The target is a DUF2188 domain-containing protein from Amycolatopsis; the sequence shown may be one domain of it.

Target sequence: MAEGDVHTYYEDGLWKNRVEGGRRASNTSPRRVDAVLAGRQIARKRRVGHFVHTPEGEVETERDFRPRRTER

Starting nanobody: DVQLVESGGGLVQAGGSLRVSCAASGRTSSIFIVGWFRQAPGKEREFVAAINRVFGDTYYADSVKGRFTISRDSAKNTVYLQMNSLKPEDTAVYYCAAKRSISKAGARLEDEYNYWGQGTQVTVSS

The predicted pose of the binder on its target:
């Protein structure tokens, strides 16, 4: 995990997106699928990691949109 | 696998201050909440404070609010508990613990914590 990574997680009856180390994202939804799609778009646009948590709060999936250092 | 190591415990006079530290090593990307618990002789272990290490949100037991401050240093994978205005009643072994869950639900419940340190003794003399 690194600063700027996006976490999609369940809290207080809502699915939320929040950025690690930065400002709180106010992106929320009653449906997980909608929050995951929104979080993925944020992470893709910002070129950072995206962590999706289970309803219980553990990491379920992660995707990394950071450019690779050794792409050639 | 995560290892937690507490440090900074010791003897201090009532009204004094002490800072204890919890250094995390190993697979630290899998832990999200770090908590402090304490156990005095003859008592059950009780919640003291917790911090979400990725977002910075903090939680305190009522008995320590206004006196204790939990903080983090993400670069060092270390969580601190600054204890001010110490009382003899604060005498205990202080344990660091970590949760794999990002959920604040259960942050006060020791059974929700996956990893535990060995503890550090804090003694407050009158």
């Amino acid at each position: 995990m690194a600063e700027g990574d996006v976490h999609t997680y369940y809290e207080d009856g809502l699915w939320k997106n929040r950025v690690e180390g930065g400002r709180r994202a106010s992106n929320t939804s009653p449906r997980r699928v909608d929050a995951v799609l929104a979080g993925r778009q944020i992470a893709r646009k910002r070129r950072v990691g995206h962590f999706v948590h289970t309803p219980e709060g553990e990491v379920e999936t992660e995707r990394d949109f950071r450019p690779r250092r050794t792409e050639r | 696998d995560v290892q937690l190591v507490e440090s900074g415990g010791g003897l201090v006079q009532a009204g004094g201050s002490l800072r204890v530290s919890c250094a995390a090593s190993g697979r630290t990307s899998s832990i999200f909440i770090v908590g402090w618990f304490r156990q005095a002789p003859g008592k059950e272990r009780e919640f003291v404070a917790a911090i979400n290490r990725v977002f910075g949100d903090t939680y305190y037991a009522d008995s320590v609010k206004g006196r204790f401050t939990i903080s983090r240093d993400s670069a060092k994978n270390t969580v601190y508990l600054q204890m001010n205005s110490l009382k003899p009643e604060d005498t205990a072994v202080y344990y660091c613990a970590a949760k794999r869950s990002i959920s604040k639900a259960g942050a006060r419940l020791e059974d929700e914590y996956n990893y535990w340190g060995q503890g550090t003794q804090v003694t407050v003399s009158s």

The structures here are computed, and so are the verdicts on binding, which express predicted interface quality and have not been tested in any experiment.

## Candidate 1: Ser30Arg

The mutation Ser30Arg, in CDR1 of the nanobody (residues are counted sequentially along each chain), is computed to be favorable, and it becomes the current lead. Ser30 has no lasting contact with the target. Arg30 rests against the target's Val59 and forms a salt bridge with its Glu62. The likely reason is charge: a short, neutral side chain gives way to a long, positive one within reach of an acidic target residue.

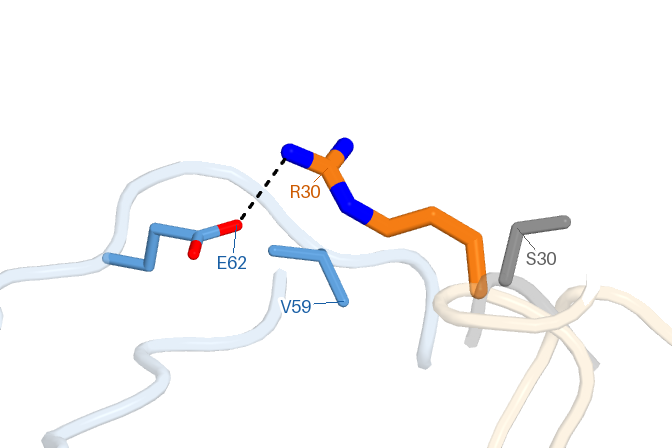
Close-up of Ser30Arg, with the old side chain in gray, the new one in orange and the target's Val59 and Glu62 in blue. Only one of the repeated predictions is pictured each time, with dashes for its possible hydrogen bonds; a bond that most other predictions lack is treated as absent in the text.

## Candidate 2: Ser103Tyr

Ser103Tyr changes the middle of CDR3, and the modelled interface deteriorates, so the Arg30 design remains the current lead. Ser103 makes only light contact with the target's Glu56 and Gly57. Tyr103 sits more fully against both and adds a hydrogen bond to the backbone of the target's Tyr10. The gain comes with a shift of the whole binder, however. Arg53 in CDR2 picks up salt bridges with the target's Asp5 and Glu20, while Phe32 and Val54 lose Met1, and Val54 also loses Glu20. Perhaps the bulky aromatic ring fits here only if the binder moves, at the expense of nonpolar contacts elsewhere.

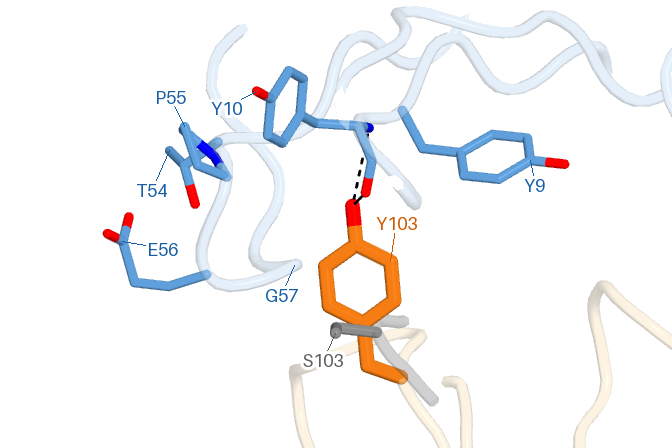
Close-up of Ser103Tyr with the target's Tyr9, Tyr10, Thr54, Pro55, Glu56 and Gly57.

## Candidate 3: Phe32His, Ser101Asn, Ser103His and Lys104Gln

Phe32His in CDR1 is combined with Ser101Asn, Ser103His and Lys104Gln in CDR3. Together they are expected to hurt badly, and the current lead stands. The model settles on no reliable placement for this candidate, so the new side chains cannot be assigned contacts. What is at stake can be read from the lead. There, Phe32 lies against the target's Met1, His7, His53 and Val59; Ser101 hydrogen-bonds to the backbone of Glu56 and touches Gly57; and Lys104 contacts Glu11 and forms a salt bridge with Asp12. Replacing Lys104 with neutral Gln removes the charge that salt bridge needs, which may contribute, but the four mutations cannot be separated.

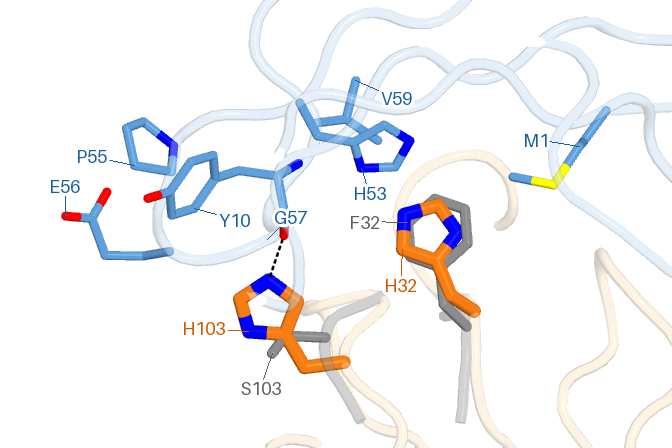
Close-up of Phe32His and Ser103His with the target's Met1, Tyr10, His53, Pro55, Glu56, Gly57 and Val59.

## Candidate 4: Phe32Leu

With Phe32Leu alone in CDR1, the modelled interface deteriorates, and Phe32 stays in the current lead. Phe32 touches four target residues: Met1, His7, His53 and Val59. Leu32 keeps only Met1. Neighbors suffer too: Arg30 loses its salt bridge with Glu62, Val54 loses Met1, and Ile102 loses His7. Phe55 gains the target's Val19, which does not make up the difference. Leu is still nonpolar, so the probable shortfall is size and the missing aromatic ring.

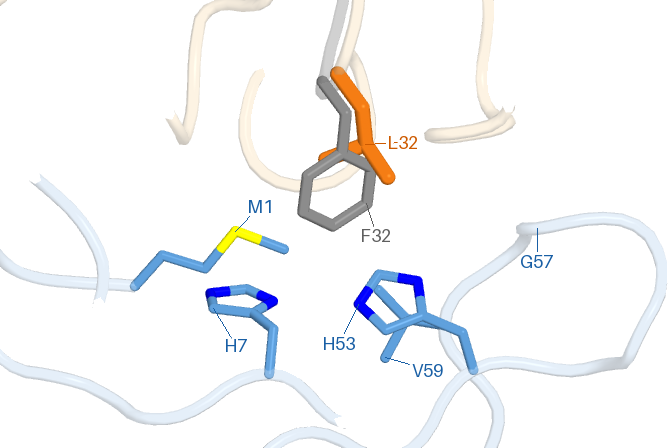
Close-up of Phe32Leu with the target's Met1, His7, His53, Gly57 and Val59.

## Candidate 5: Phe32Asn

Phe32Asn puts a polar side chain at the same CDR1 position, and it is computed to be strongly unfavorable; the current lead does not change. Asn32 has only glancing contact with the target's Met1, His53, Gly57 and Val59. Ile102 again loses His7, and Lys104 loses both its contact with Glu11 and its salt bridge with Asp12. A small polar group probably cannot replace the broad nonpolar surface of Phe. The predicted penalty is larger than for Leu32, which at least remains nonpolar.

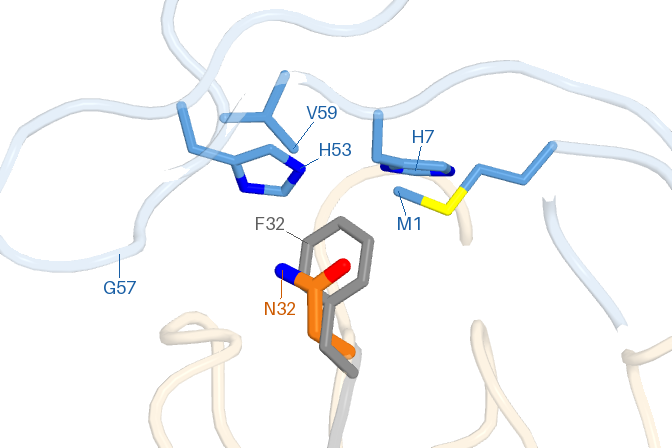
Close-up of Phe32Asn with the target's Met1, His7, His53, Gly57 and Val59.

## Candidate 6: Ile31Phe, Arg53Leu, Arg100Glu and Ile102Gly

This candidate carries Ile31Phe in CDR1, Arg53Leu in CDR2, and Arg100Glu and Ile102Gly in CDR3. The modelled interface deteriorates sharply, and the current lead is kept. No dependable placement emerges, so only the old contacts can be described. Ile31 and Arg53 lightly touch the target's Met1. Arg100 forms a salt bridge with Glu58, while Ile102 contacts His7, Tyr9, His53 and Gly57 and shares a backbone-to-backbone hydrogen bond with Gly57. A plausible factor is that Glu100 would bring negative charge towards the negative Glu58. Gly102 also removes a whole nonpolar side chain, and the combination does not show which change matters most.

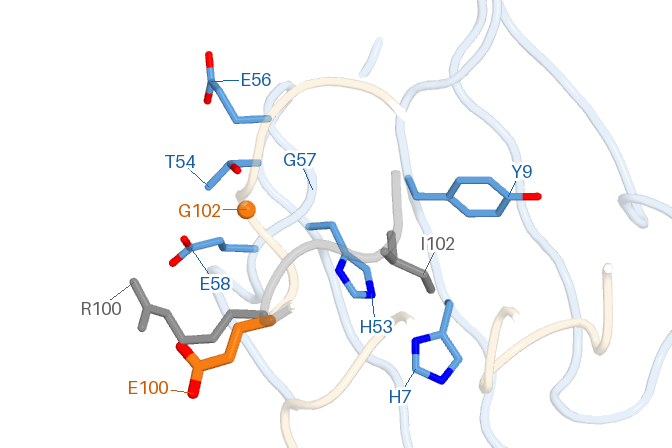
Close-up of Arg100Glu and Ile102Gly, laid onto the earlier design's pose, with the target's His7, Tyr9, His53, Thr54, Glu56, Gly57 and Glu58.

## Candidate 7: Phe55Tyr

Phe55Tyr, in CDR2, is expected to hurt a great deal, so Phe55 remains in the current lead. Phe55 lies against the target's His7, Tyr9, Arg18 and Glu20. Tyr55 keeps Tyr9 and Arg18 but loses the other two. Val54 also loses Met1, Asp57 loses its salt bridge with Arg18, and Ile102 loses Tyr9. The two side chains differ only by a hydroxyl group, so its added polarity is the probable source of trouble, though the contacts do not show how it acts.

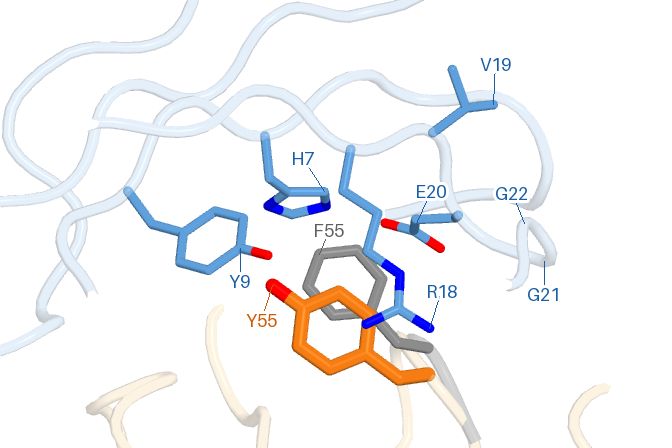
Close-up of Phe55Tyr with the target's His7, Tyr9, Arg18, Val19, Glu20, Gly21 and Gly22.

## Candidate 8: Arg30Lys, Val54Thr, Phe55Tyr and Ile102Val

Here Arg30Lys in CDR1 joins Val54Thr and Phe55Tyr in CDR2 and Ile102Val in CDR3. The set is computed to be highly unfavorable, leaving the current lead in place. The binder has no trustworthy placement in the model, so the fate of each contact is unknown. In the lead, Val54 touches the target's Met1 and Glu20 and shares a backbone-to-backbone hydrogen bond with Gly21. Tyr55 was already strongly unfavorable by itself and may account for much of the result. Lys30, Thr54 and Val102 cannot be judged individually.

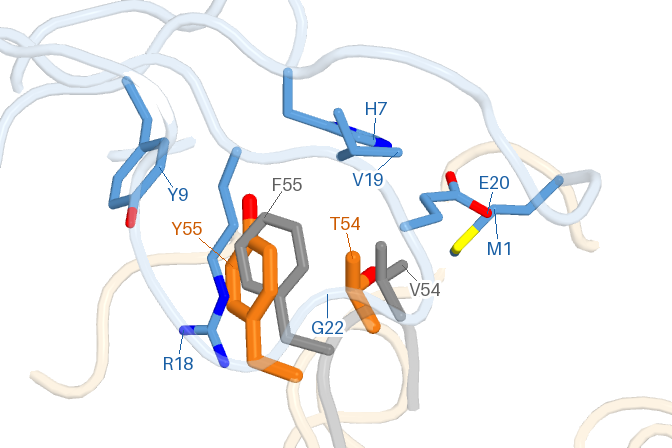
Close-up of Val54Thr and Phe55Tyr with the target's Met1, His7, Tyr9, Arg18, Val19, Glu20 and Gly22.

## Candidate 9: Phe32Ile, Arg53Leu, Val54Ser and Arg100Glu

Phe32Ile in CDR1, Arg53Leu and Val54Ser in CDR2, and Arg100Glu in CDR3 are made together. The modelled interface gets much worse, and the current lead holds. Once more the model offers no placement firm enough to read contacts from. The mutations affect the nonpolar contacts of Phe32 and Val54 as well as the salt bridge between Arg100 and the target's Glu58. Reversing the charge at position 100 is a likely contributor, but its share cannot be isolated.

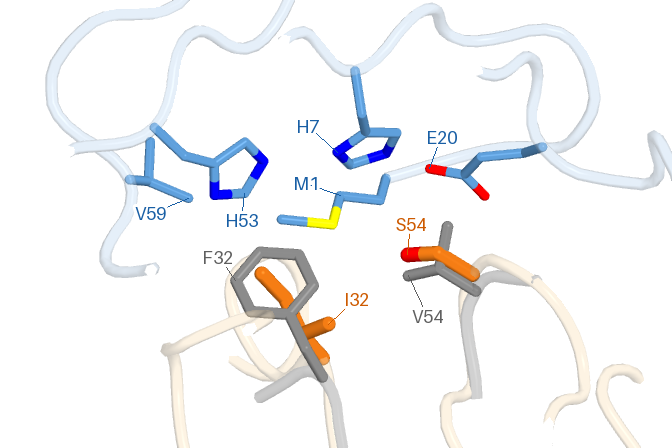
Close-up of Phe32Ile and Val54Ser with the target's Met1, His7, Glu20, His53 and Val59.

## Candidate 10: Phe55Leu

Phe55Leu returns to CDR2 as a single mutation. It is predicted to make almost no difference, and it is not carried forward. Leu55 keeps the target's Tyr9 and Arg18, loses His7 and Glu20, and gains a hydrogen bond from its own backbone to Arg18. Arg53 gains a salt bridge with Glu20. Against that, Val54 loses Met1 and its backbone bond with Gly21, and Asp57 exchanges its salt bridge with Arg18 for a position near the like-charged Glu11. Gains and losses seem to balance, which suggests that this site accepts a nonpolar side chain without an aromatic ring.

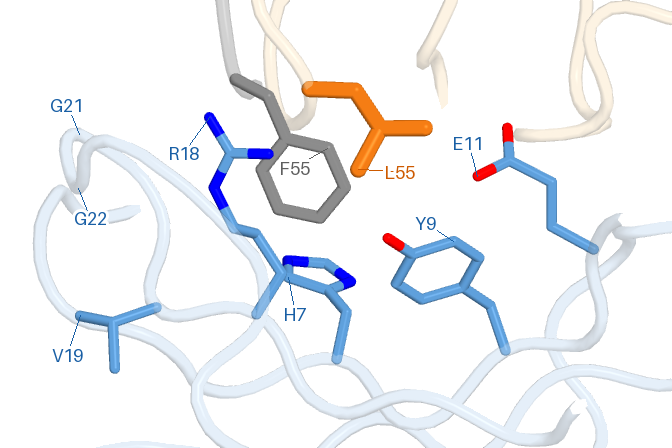
Close-up of Phe55Leu with the target's His7, Tyr9, Glu11, Arg18, Val19, Gly21 and Gly22.

## Candidate 11: Asp57Tyr

Asp57Tyr, also in CDR2, is expected to hurt severely, and Asp57 stays in the current lead. Asp57 forms a salt bridge with the target's Arg18; Tyr57 finds no lasting contact. The binder moves, so that Phe32 reaches Phe51 and Arg53 reaches Asp5 and Glu20, but Phe32 and Val54 lose Met1, and Val54 loses Glu20. Losing the salt bridge is not a sufficient explanation, because Leu55 lost it too at little predicted cost. The bulk of Tyr may be what displaces the binder.

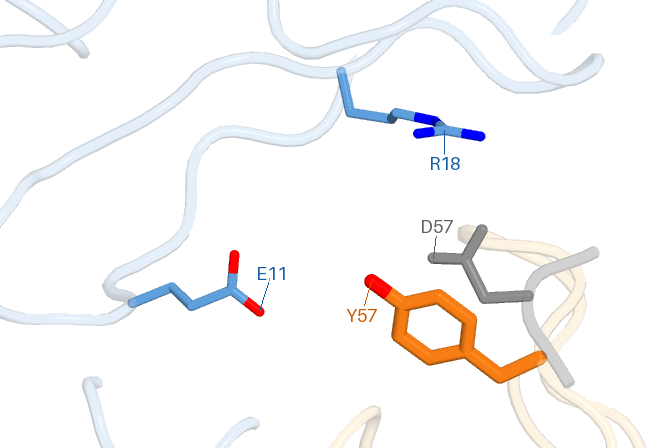
Close-up of Asp57Tyr with the target's Glu11 and Arg18.

## Candidate 12: Phe55Met, Ser103Leu, Ala105Lys and Leu109Asn

Phe55Met in CDR2 is combined with Ser103Leu, Ala105Lys and Leu109Asn in CDR3. The modelled interface improves, and all four mutations enter the current lead. Met55 touches the target's Tyr9 and Arg18, and its backbone hydrogen-bonds to Arg18, much as with Leu55. Leu103 makes fuller contact with Glu56 and Gly57 than Ser103 did. Positions 105 and 109 have no lasting target contact before or after. Arg53 gains a salt bridge with Glu20, while Phe32 and Val54 lose Met1 and Asp57 loses Arg18. The added nonpolar surface of Leu103 is a reasonable candidate for the benefit, but no single mutation can be credited.

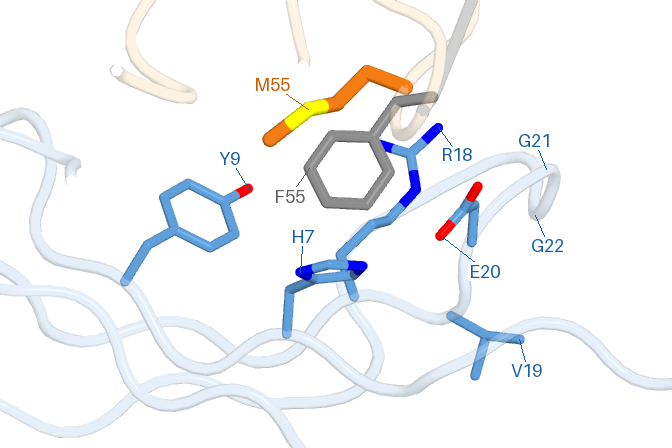
Close-up of Phe55Met with the target's His7, Tyr9, Arg18, Val19, Glu20, Gly21 and Gly22.

## Candidate 13: Glu112Asn

Glu112Asn, late in CDR3, leaves the modelled interface essentially unchanged, and the current lead keeps Glu112. Neither side chain has a lasting contact with the target. That distance probably explains why removing a negative charge here matters so little.

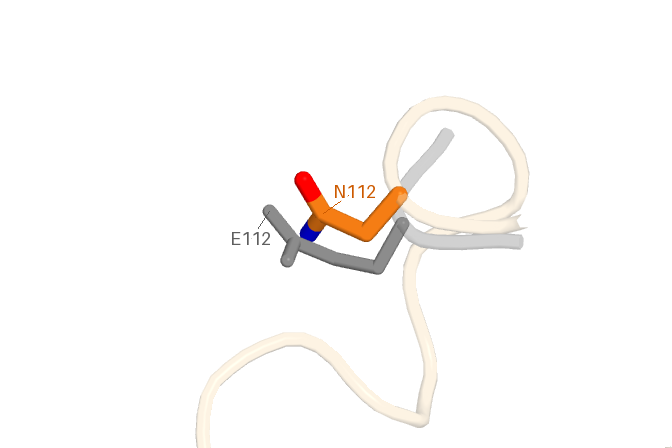
Close-up of Glu112Asn, where no target residue is close enough to be drawn.

## Candidate 14: Met55Gln, Ser101Thr, Ile102Ser and Leu103His

Met55Gln in CDR2 accompanies Ser101Thr, Ile102Ser and Leu103His in CDR3. Together they are computed to be very unfavorable, and the current lead is retained. Gln55 keeps Tyr9 but loses Arg18. Thr101 loses the hydrogen bond to the backbone of Glu56 and only grazes Gly57 and Glu58. Ser102 gains hydrogen bonds to His53 and to the backbone of Gly57, yet loses its contacts with His7 and Tyr9. His103 still touches Glu56 and Gly57. The binder also moves, and Arg100 loses Glu58 altogether. New polar bonds probably do not repay the nonpolar contact given up, although the four effects remain entangled.

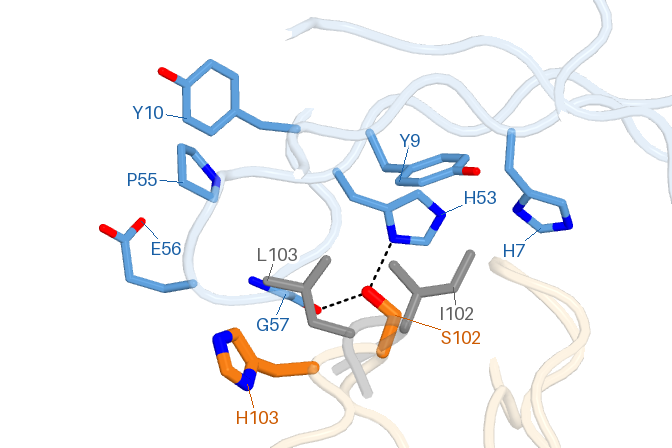
Close-up of Ile102Ser and Leu103His with the target's His7, Tyr9, Tyr10, His53, Pro55, Glu56 and Gly57.

## Candidate 15: Asn52Arg

Asn52Arg, in CDR2, is expected to help, and Arg52 joins the current lead. Asn52 has no lasting contact with the target, whereas Arg52 forms a salt bridge with Glu11. Nearby, Val54 gains Arg18, Leu103 gains Glu11, and the backbone of Lys104 hydrogen-bonds to Glu11. As with Arg30, the probable advantage is a positive charge placed within reach of an unpaired acidic partner.

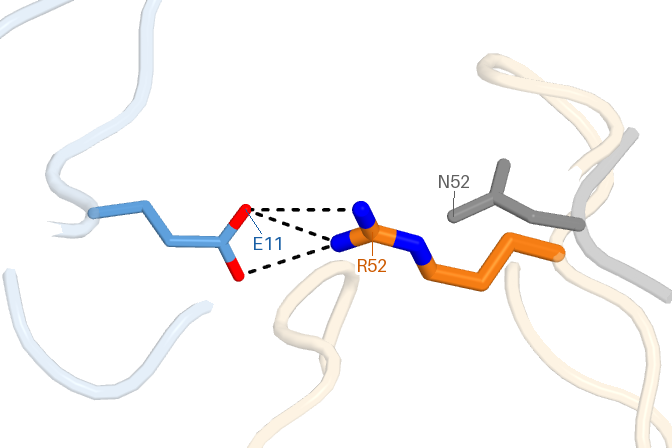
Close-up of Asn52Arg with the target's Glu11.

## Candidate 16: Arg30Trp, Met55Asp, Arg100Asn and Ile102Asp

The mutations are Arg30Trp in CDR1, Met55Asp in CDR2, and Arg100Asn and Ile102Asp in CDR3. The modelled interface deteriorates drastically, so the current lead is unchanged. The model cannot place this binder with any assurance. Two positive charges that pair with the target's Glu62 and Glu58 are removed, and two nonpolar side chains become acidic. Either kind of change could plausibly do harm, and the result does not tell them apart.

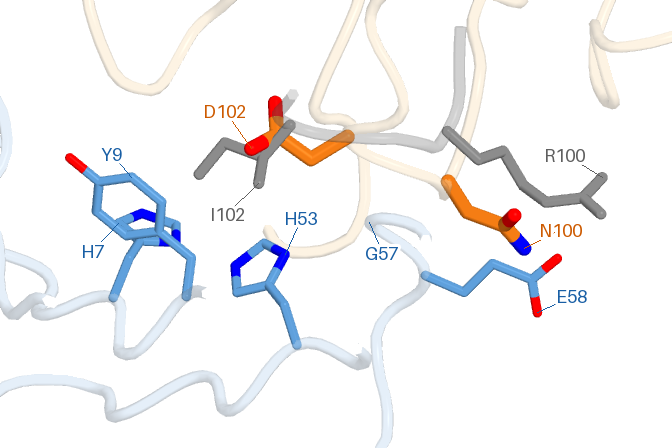
Close-up of Arg100Asn and Ile102Asp with the target's His7, Tyr9, His53, Gly57 and Glu58.

## Candidate 17: Arg30Leu, Val54Ile, Ile102Thr and Leu103Arg

Arg30Leu in CDR1, Val54Ile in CDR2, and Ile102Thr and Leu103Arg in CDR3 are introduced together. They are computed to be heavily unfavorable, and the current lead stays as it is. Leu30 loses both Val59 and the salt bridge with Glu62. Ile54 keeps the contacts of Val54 with His7, Arg18 and Glu20, so it shows no visible fault. Thr102 retains His53 and Gly57 but loses His7 and Tyr9. Arg103 keeps Glu56 alone, losing Glu11 and Gly57, and the backbone of Lys104 loses its bond to Glu11. The likely cause is the combined loss of charge pairing at 30 and nonpolar contact in CDR3.

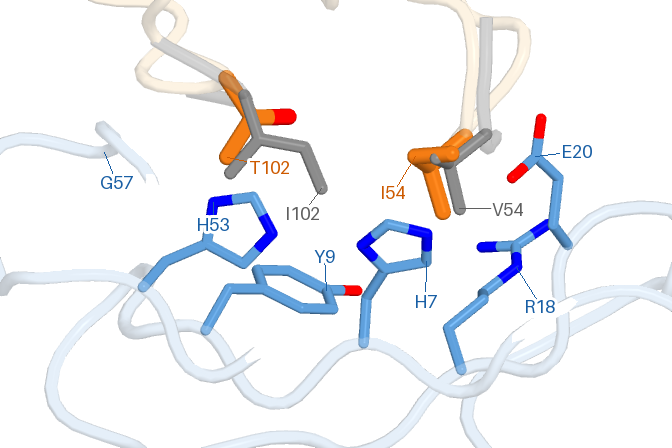
Close-up of Val54Ile and Ile102Thr with the target's His7, Tyr9, Arg18, Glu20, His53 and Gly57.

The best design overall is the one from candidate 15. It differs from the start by Ser30Arg, Asn52Arg, Phe55Met, Ser103Leu, Ala105Lys and Leu109Asn, and its predicted interface is far better than that of the starting nanobody.

Final nanobody: DVQLVESGGGLVQAGGSLRVSCAASGRTSRIFIVGWFRQAPGKEREFVAAIRRVMGDTYYADSVKGRFTISRDSAKNTVYLQMNSLKPEDTAVYYCAAKRSILKKGARNEDEYNYWGQGTQVTVSS

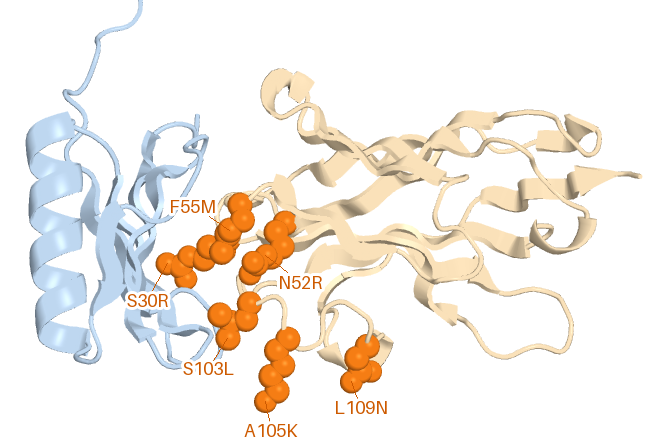
The whole final complex, with the target in pale blue, the binder in pale orange and the side chains that differ from the start as orange spheres.

## What this target wants from a binder

The predictions favor a nonpolar core ringed by positive charge. The clearest gains come from Arg at positions 30 and 52, each made alone, which pair with the target's Glu62 and Glu11. Arg53, Arg100 and Lys104 fit the same pattern opposite Glu20, Glu58 and Asp12. Mutations that removed or reversed these last three charges appeared only in failing combinations, so keeping them is sensible but not separately proven.

At position 32 the predictions favor Phe: Leu is worse and Asn far worse, each on its own. Position 55 suits a nonpolar side chain without needing an aromatic one. Leu is neutral, Met belongs to a successful combination, and Tyr is strongly unfavorable alone. Ile102 reaches the target's His7, Tyr9, His53 and Gly57, and every combination that replaced it failed, though never in isolation. Leu103 also came with other mutations, so its benefit is likely rather than established. Ser101, which hydrogen-bonds to the backbone of Glu56, is best left alone for similar reasons.

Tyr is worth avoiding at 55, 57 and 103, where each single mutation was predicted to hurt. Asp57 is better kept, even though its salt bridge with Arg18 appears dispensable. Position 112 lies away from the target and tolerates Asn, so changes there are expected to matter little to the interface.